A phenylalanine in a loop is the most distinctive residue of this site: a large, greasy ring on a target surface that also offers a proline, an isoleucine, several lysines and two acidic residues. The target is the GAG-pre-integrase domain-containing protein from Dothideomycetes, and the binder is an antibody Fv, with a heavy chain (HC) and a light chain (LC).

Target sequence: MVVLEVIEPKYKSDSKWLKDAGYDGMPQFMISYGLKFPEDIDEAKKLIDGFREEQQAEFEAKYKRNTTDPKVIEAAMLWHRRMGHMNYHAVKELPQHSTGMDVDFSKLNVNDLPACSACSSAGMNPFEET

Starting design, HC then LC: VH: QVQLVQSGAEVKKPGSSVKVSCKASGYNFSTSYMHWVRQAPGQGLEWMGWIIALNGLTQYNEKFKGRVTITADKSTSTAYMELSSLRSEDTAVYYCARFGGHTAYWGQGTTVTVSS VL: DIQMTQSPSSLSASVGDRVTITCKASQNIYEDLAWYQQKPGKAPKSLISSADILQSGVPSRFSGSGSGTDFTLTISSLQPEDFATYFCQQDNGEPYTFGQGTKVEIK

Backbone model:
């Protein structure tokens, strides 16, 4: 199964987290950790919270190591939308003077840009050059 | 590989009860939810409840609470749904389903017809 | 209870058309939404889980999107085998509830 959009760990519901981790649901997860279903369900939720936090920290560390300046990311997403959801490679090629902003897209790593749900709904992939 | 095989169609009179079976294979029956969902003719799907076979814990849709009983037999990997005090509006196709992970698996459905 | 409202209730379309079906939840269900296809006399078949995860064996012309309360199923180029009824379902909270269905018919 291929996930079409990466959701930050902190935004996952417990249900989504469990599915992504390969569990059928809370009972299977709880049994694998020696917890009694349903008596220990609050403990199980705390475990999931802890795992979610650890995964979020790993996501953020990876993001920072590979990151474009957050202001450059914000500007790139603005121009993506302003230009009719143009692909991200085309955004990177926009001349700096034509953007009217003190933003240097030469340092933009296209893979640092978030997925765009509007593009997905329209059957478009902004990470692909078309 | 996951299969859910349900018992055959039933014709019942108002006021009686029906018990539908669902035999599961291809996954860990005892630690997975087994759901029951029904679909009246020309209507949408309606969730009735679930069971965890490991400990017999159930949850029911309040609409059916008091009339529905869901049970499971771990030794045969079979779940059961019993609906009592049947009415004509209980005429429907009844499905067992495994909702869990990223894929849902459904039984073939059991038609229950309640007619006077 | 979380109410799921699909739109439209039915539509007529030709082979090759792009079809869009929407599903609205009465409260935030995050991404806890599935899409099913059902043909007459058959059980529902899973298409999409968690709003946008395409199930194994489902053609890539099917896609899902959305989070929170507004969700969309898209068929990019309708095929003859896609004439069916489509349902959304939330699994965020009990009772689990389904949309009323959208029937896709041949024009």
């Amino acid at each position: 199964m291929v996930v079409l959009e990466v959701i930050e760990p902190k935004y996952k519901s417990d249900s989504k987290w469990l599915k992504d981790a390969g569990y059928d649901g809370m009972p299977q997860f709880m049994i694998s950790y020696g917890l009694k279903f349903p008596e220990d369900i609050d403990e199980a939720k705390k475990l999931i919270d802890g795992f979610r936090e650890e995964q979020q920290a790993e996501f953020e560390a990876k993001y920072k190591r590979n990151t474009t300046d957050p202001k450059v990311i914000e500007a790139a997403m603005l121009w993506h939308r302003r230009m009719g959801h143009m692909n991200y490679h085309a955004v990177k090629e926009l001349p700096q003077h034509s953007t009217g902003m003190d933003v240097d897209f030469s340092k933009l790593n296209v893979n640092d840009l978030p997925a765009c749900s509007a593009c997905s709904s329209a059957g478009m992939n902004p990470f692909e050059e078309t | 590989q996951v299969q859910l095989v349900q018992s055959g169609a039933e014709v019942k009179k108002p006021g009686s009860s029906v018990k539908v079976s669902c035999k599961a294979s291809g996954y860990n029956f005892s630690t997975s939810y087994m759901h029951w969902v029904r679909q009246a003719p020309g209507q949408g799907l309606e969730w009735m409840g679930w069971i965890i076979a490991l400990n017999g814990l159930t949850q029911y849709n309040e609409k059916f609470k008091g009339r529905v009983t869901i049970t499971a037999d771990k030794s045969t990997s079979t779940a059961y749904m019993e609906l009592s005090s049947l009415r004509s509006e209980d005429t429907a196709v009844y499905y067992c389903a495994r909702f869990g992970g990223h894929t849902a698996y459904w039984g073939q459905g059991t038609t229950v017809t309640v007619s006077s | 209870d979380i109410q799921m409202t699909q739109s439209p209730s039915s539509l007529s379309a030709s082979v090759g058309d792009r079809v869009t079906i929407t599903c609205k939840a009465s409260q935030n269900i995050y991404e806890d939404l599935a899409w099913y296809q059902q043909k007459p006399g058959k059980a529902p078949k899973s298409l999409i889980s968690s709003a946008d995860i395409l199930q194994s064996g489902v053609p890539s012309r099917f896609s899902g999107s959305g989070s929170g309360t507004d969700f969309t199923l898209t068929i990019s180029s309708l095929q003859p085998e896609d004439f069916a009824t489509y349902f959304c379902q939330q699994d965020n909270g009990e009772p689990y509830t389904f949309g009323q269905g959208t029937k896709v018919e041949i024009k």

The phenylalanine is F37 of the target. P27, Q28 and I31 lie on helices, as do K16, K19 and D20, while S13, Y23, D24 and K36 lie in loops. Antibody residues are numbered sequentially along each chain. Every structure here is a computed model, and every verdict on binding is a prediction from how a structure prediction model scored the interface; nothing was measured. Each design changes the reference, meaning the best design so far. At the outset the reference is the starting design, for which the model offers no placement on the target that can be trusted.

The first design carries the mutation F to W at position 99 of HC, in CDR-H3. What F99 touches cannot be said, because the starting pose is unreliable. I need a binder at least as good as the reference. Does this variant clear that bar?

Result: Yes, it is predicted to match it, though the reference stays as it was. W99 comes only marginally close to the target's D24. One large aromatic replaces another, which may be why little changes.

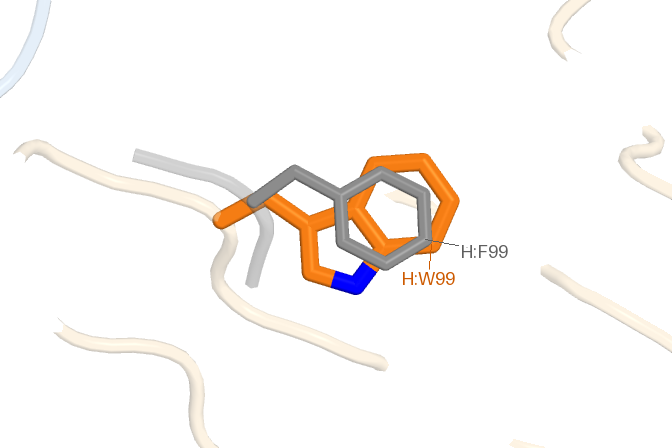
HC F99W in close-up, with the old side chain gray and the new one orange; no target residue is close enough to be drawn. Here and below, any dashes link polar atoms that lie close in one sampled model; the description keeps to bonds found in a majority of the models.

The next mutation is Y to V at position 33 of HC, in CDR-H1. Again the old contacts are unknown, for the same reason. Tyrosine is large, aromatic and able to hydrogen-bond through its side chain; valine is small and purely nonpolar. Should Y33V be considered a gain-of-binding variant?

Result: Yes, it is predicted to gain binding, by a large margin, and it becomes the reference. The model now gives a pose that can be read. In it, V33 rests against the target's D24, and its backbone hydrogen-bonds to that same residue. The smaller side chain may simply fit better here, but with no trustworthy earlier pose to compare, that remains a guess.

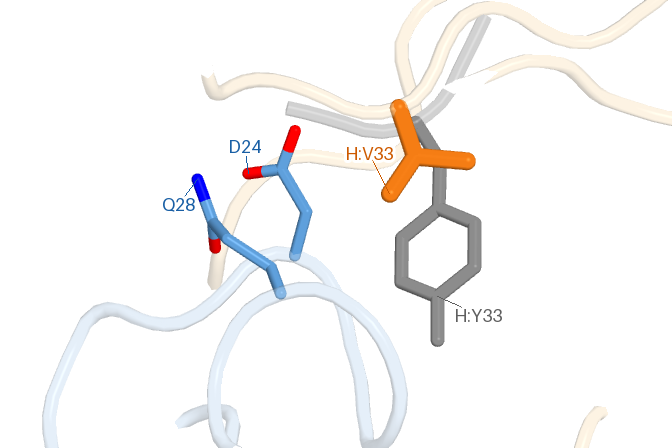
HC Y33V in close-up, the old binder laid onto the new pose, with D24 and Q28 of the target drawn.

Now LC: S to N at position 49, a framework residue just before CDR-L2. In the reference, S49 makes only slight contact with the target's K19. Asparagine is longer and more polar. Does S49N compromise recognition of the target?

Result: Yes, recognition is predicted to be compromised, and the reference is kept. N49 does gain a hydrogen bond to K19. Elsewhere, though, LC E31 loses its hydrogen bond to the backbone of S13 and its contact with K16, and LC D32 no longer touches S15. The likely reading is that one new polar contact does not repay those losses in CDR-L1.

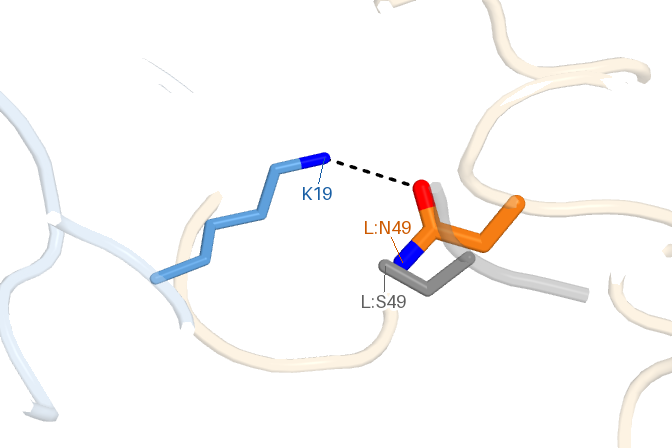
LC S49N in close-up, with K19 of the target drawn.

Back on HC, consider L to W at position 57, in CDR-H2. L57 lies against the target's F37. Both side chains are nonpolar, but tryptophan is much larger and aromatic. How would L57W change the binder's engagement with the target?

Result: It is predicted to strengthen engagement, and the variant becomes the reference. W57 still covers F37 and now also reaches P27, I31 and K36. Nearby, HC I52 gains contact with Q28 and HC L54 with I31. The broader nonpolar surface of tryptophan probably suits this greasy patch.

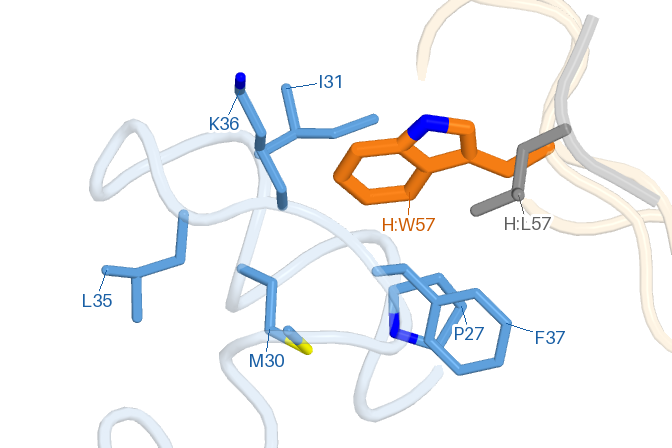
HC L57W in close-up, with P27, M30, I31, L35, K36 and F37 of the target drawn.

The following design has S to W at position 32 of HC, in CDR-H1, next to V33. S32 is a small residue that just grazes the target's D24 and Q28. Relative to the reference, would S32W be expected to raise or lower binding to the target?

Result: Lower it, most likely, and by a large margin, so the reference stands. The model no longer finds a pose it can trust, so no new contacts can be described. The bulk of tryptophan may be too much where a small serine sat close to the target.

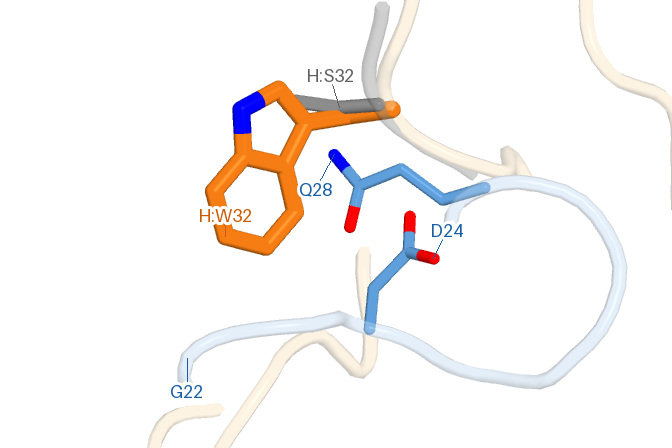
HC S32W in close-up, with G22, D24 and Q28 of the target drawn.

On LC, the mutation is D to N at position 91, in CDR-L3. D91 forms a salt bridge with the target's K19, and its backbone hydrogen-bonds to S15. Asparagine is nearly the same size as aspartate but carries no charge. Label the D91N variant as gain, loss, or neutral with respect to binding.

Result: Loss, by prediction, and a large one; the reference is unchanged. The confident pose disappears, so the fate of the individual contacts is unknown. Since size is almost preserved, the missing negative charge opposite K19 is the likeliest cause.

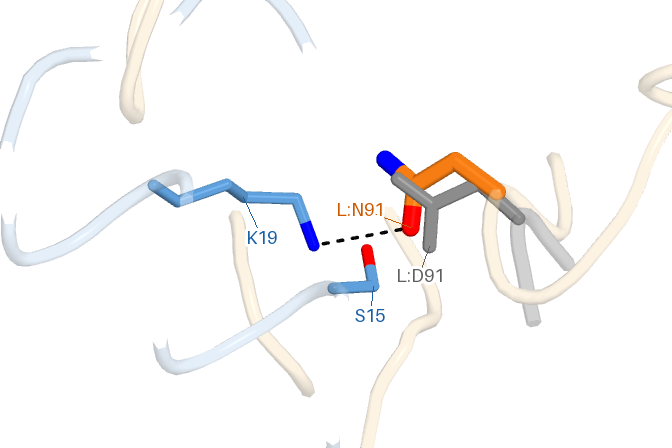
LC D91N in close-up, with S15 and K19 of the target drawn.

In CDR-H3, take R to Y at position 98 of HC. R98 makes a salt bridge with the target's D24. Tyrosine keeps a sizeable side chain but gives up the positive charge. I need a binder at least as good as the reference. Does the R98Y variant clear that bar?

Result: No, it is predicted to fall far short, and the reference remains. Y98 still lies against D24, but without the salt bridge. HC I52 also loses its contact with Q28, and HC W57 its contact with P27. Contact alone seems a poor substitute for a charge that pairs with D24.

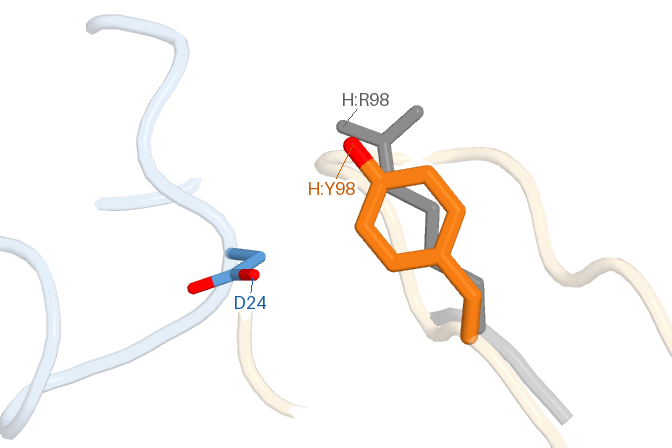
HC R98Y in close-up, with D24 of the target drawn.

Position 57 of HC returns, this time as W to Q. In the reference, W57 covers P27, I31, K36 and F37 of the target. Glutamine is smaller and polar, able to hydrogen-bond but not to offer an aromatic face. Should W57Q be considered a gain-of-binding variant?

Result: No, it is predicted to lose binding, and W57 is retained. The side chain of Q57 hydrogen-bonds to the backbone of F37, but the broad nonpolar contact is gone. Also lost are the contacts of HC I52 with Q28 and HC L54 with I31, and the hydrogen bond from LC E31 to the backbone of S13. A single polar contact probably cannot replace the greasy surface of tryptophan.

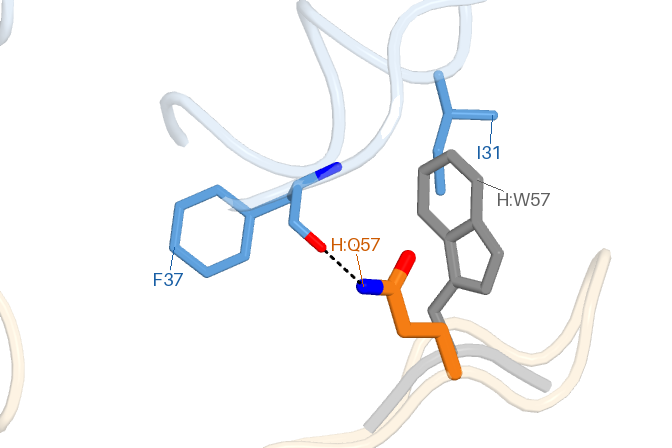
HC W57Q in close-up, the old binder laid onto the new pose, with I31 and F37 of the target drawn.

Another CDR-H2 tryptophan comes next: W to Y at position 50 of HC. W50 lies against the target's P27 and F37. Tyrosine is also aromatic, but smaller, and it carries a hydroxyl group. Does W50Y compromise recognition of the target?

Result: Yes, recognition is predicted to be badly compromised, and the reference holds. Y50 only skims P27 and F37. HC I52 loses Q28 and I31, and HC W57 loses P27. New contacts, HC W57 with P38 and LC S50 with K16, do not appear to compensate. Being aromatic is evidently not enough in the model; the size of tryptophan seems to matter.

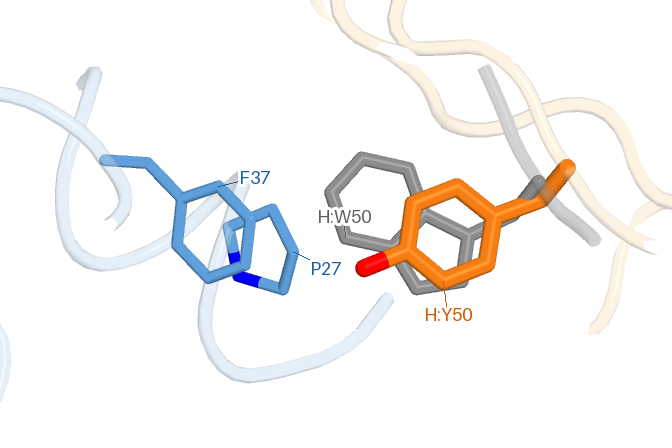
HC W50Y in close-up, with P27 and F37 of the target drawn.

Between those tryptophans in sequence, the mutation is I to K at position 52 of HC, also in CDR-H2. I52 touches the target's P27, Q28 and I31. Lysine is long, flexible and positively charged. How would I52K change the binder's engagement with the target?

Result: It is predicted to weaken engagement severely, and I52 stays. No trustworthy pose remains from which to read new contacts. Placing a charge against largely nonpolar neighbors such as P27 and I31 is a likely reason.

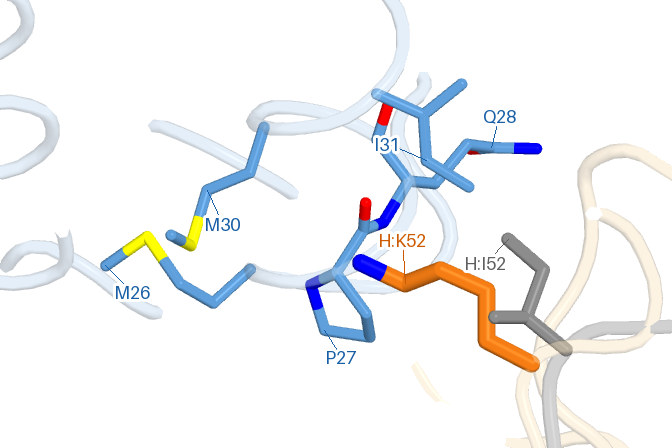
HC I52K in close-up, the variant laid onto the earlier design's pose, with M26, P27, Q28, M30 and I31 of the target drawn.

In CDR-H3, consider G to H at position 100 of HC. G100 has no side chain beyond a hydrogen and sits at the fringe of contact with the target's D24. Histidine adds a polar ring. Relative to the reference, would G100H be expected to raise or lower binding to the target?

Result: Raise it, most likely, and the variant becomes the reference. H100 now hydrogen-bonds to D24, the acidic residue that R98 also engages. A polar side chain that can reach D24 plausibly explains the predicted gain.

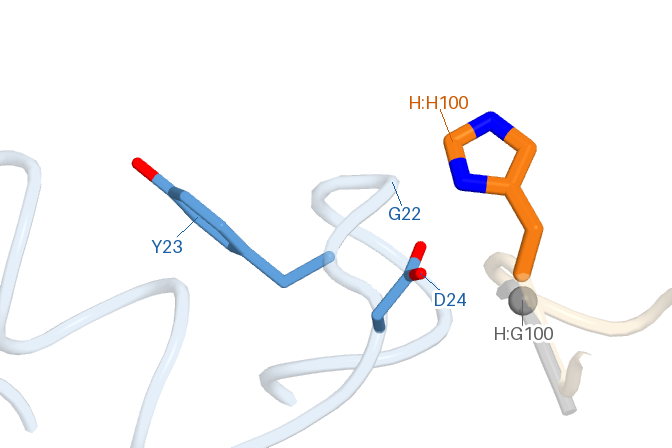
HC G100H in close-up, with G22, Y23 and D24 of the target drawn.

On LC, the mutation is Y to I at position 30, in CDR-L1. Y30 rests against the target's S13. Isoleucine is nonpolar too, but smaller, with neither ring nor hydroxyl. Label the Y30I variant as gain, loss, or neutral with respect to binding.

Result: Neutral, by prediction, so the reference is not replaced. I30 keeps the contact with S13. LC D91 gains a hydrogen bond to S15, while LC E31 loses its contact with I7. Either side chain seems able to cover S13, and the small changes around it may offset each other.

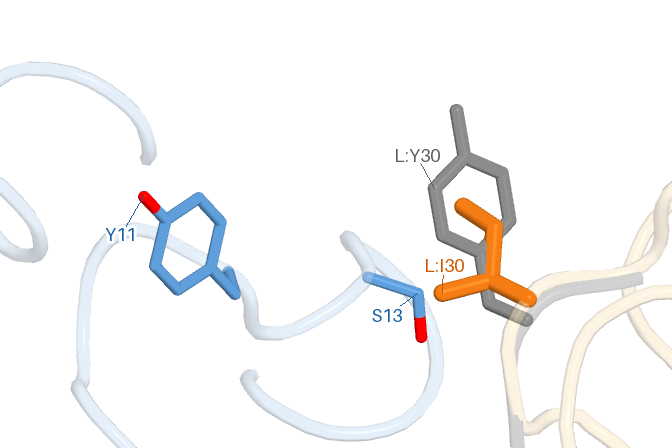
LC Y30I in close-up, with Y11 and S13 of the target drawn.

Next is N to H at position 92 of LC, in CDR-L3, beside D91. N92 has no lasting contact with the target. I need a binder at least as good as the reference. Does the N92H variant clear that bar?

Result: Yes, it is predicted to match it, with no improvement to carry forward. H92 makes no lasting contact either. A side chain that stays clear of the target in both versions would be expected to matter little.

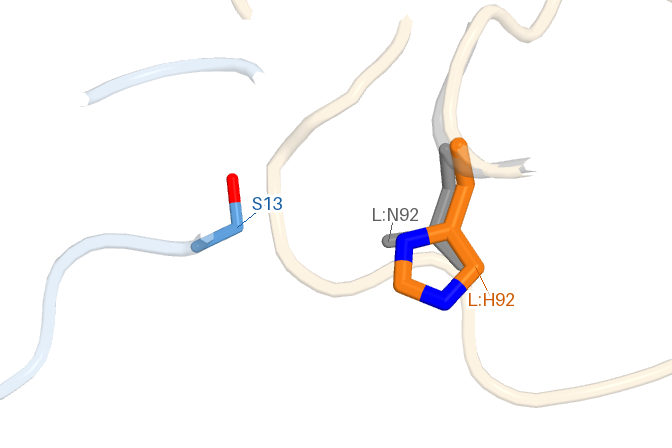
LC N92H in close-up, with S13 of the target drawn.

The neighboring LC residue is changed once more, now D to S at position 91. D91 still pairs with K19 through a salt bridge and with S15 through its backbone. Serine is smaller and uncharged, but can hydrogen-bond. Should D91S be considered a gain-of-binding variant?

Result: No, it is predicted to lose binding, and D91 is kept. S91 retains the backbone hydrogen bond to S15 and makes a hydrogen bond to K19 in place of the salt bridge. LC E31 loses its contact with I7. As with D91N, the loss of negative charge is the likely cause.

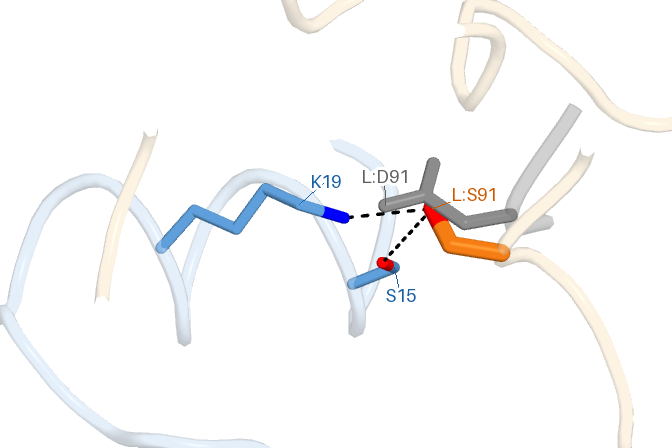
LC D91S in close-up, with S15 and K19 of the target drawn.

The overall best is therefore the design carrying Y33V, L57W and G100H, all on HC. It is predicted to be far better than the starting design, though the modelled interface earns only moderate confidence.

Final design, HC then LC: VH: QVQLVQSGAEVKKPGSSVKVSCKASGYNFSTSVMHWVRQAPGQGLEWMGWIIALNGWTQYNEKFKGRVTITADKSTSTAYMELSSLRSEDTAVYYCARFHGHTAYWGQGTTVTVSS VL: DIQMTQSPSSLSASVGDRVTITCKASQNIYEDLAWYQQKPGKAPKSLISSADILQSGVPSRFSGSGSGTDFTLTISSLQPEDFATYFCQQDNGEPYTFGQGTKVEIK

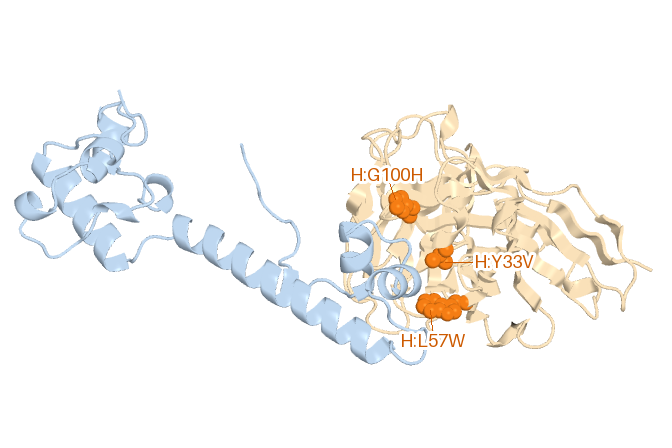
The whole final complex, with the target pale blue, the binder pale orange, and the side chains that differ from the start shown as orange spheres.

What does this target want from a binder? The predictions favor a broad nonpolar surface from CDR-H2 against P27, I31 and F37. At HC 50 and 57 that means tryptophan: tyrosine falls short at 50, and both leucine and glutamine do at 57. At HC 52 isoleucine suits the patch, and a lysine there is best avoided.

D24 calls for a different chemistry. The predictions favor a positive charge at HC 98 and a histidine at HC 100, which hydrogen-bonds where glycine could not. Close by, CDR-H1 appears to want modest side chains: valine outdoes tyrosine at HC 33, and tryptophan in place of serine at HC 32 is strongly disfavored.

On LC, position 91 should keep its negative charge facing K19, since neither asparagine nor serine holds up. CDR-L1 adds contacts around S13 and K16, chiefly through E31, and position 49 is better left as serine than changed to asparagine. Positions 30 and 92 tolerate the changes tried, so they offer room to vary but no predicted gain so far.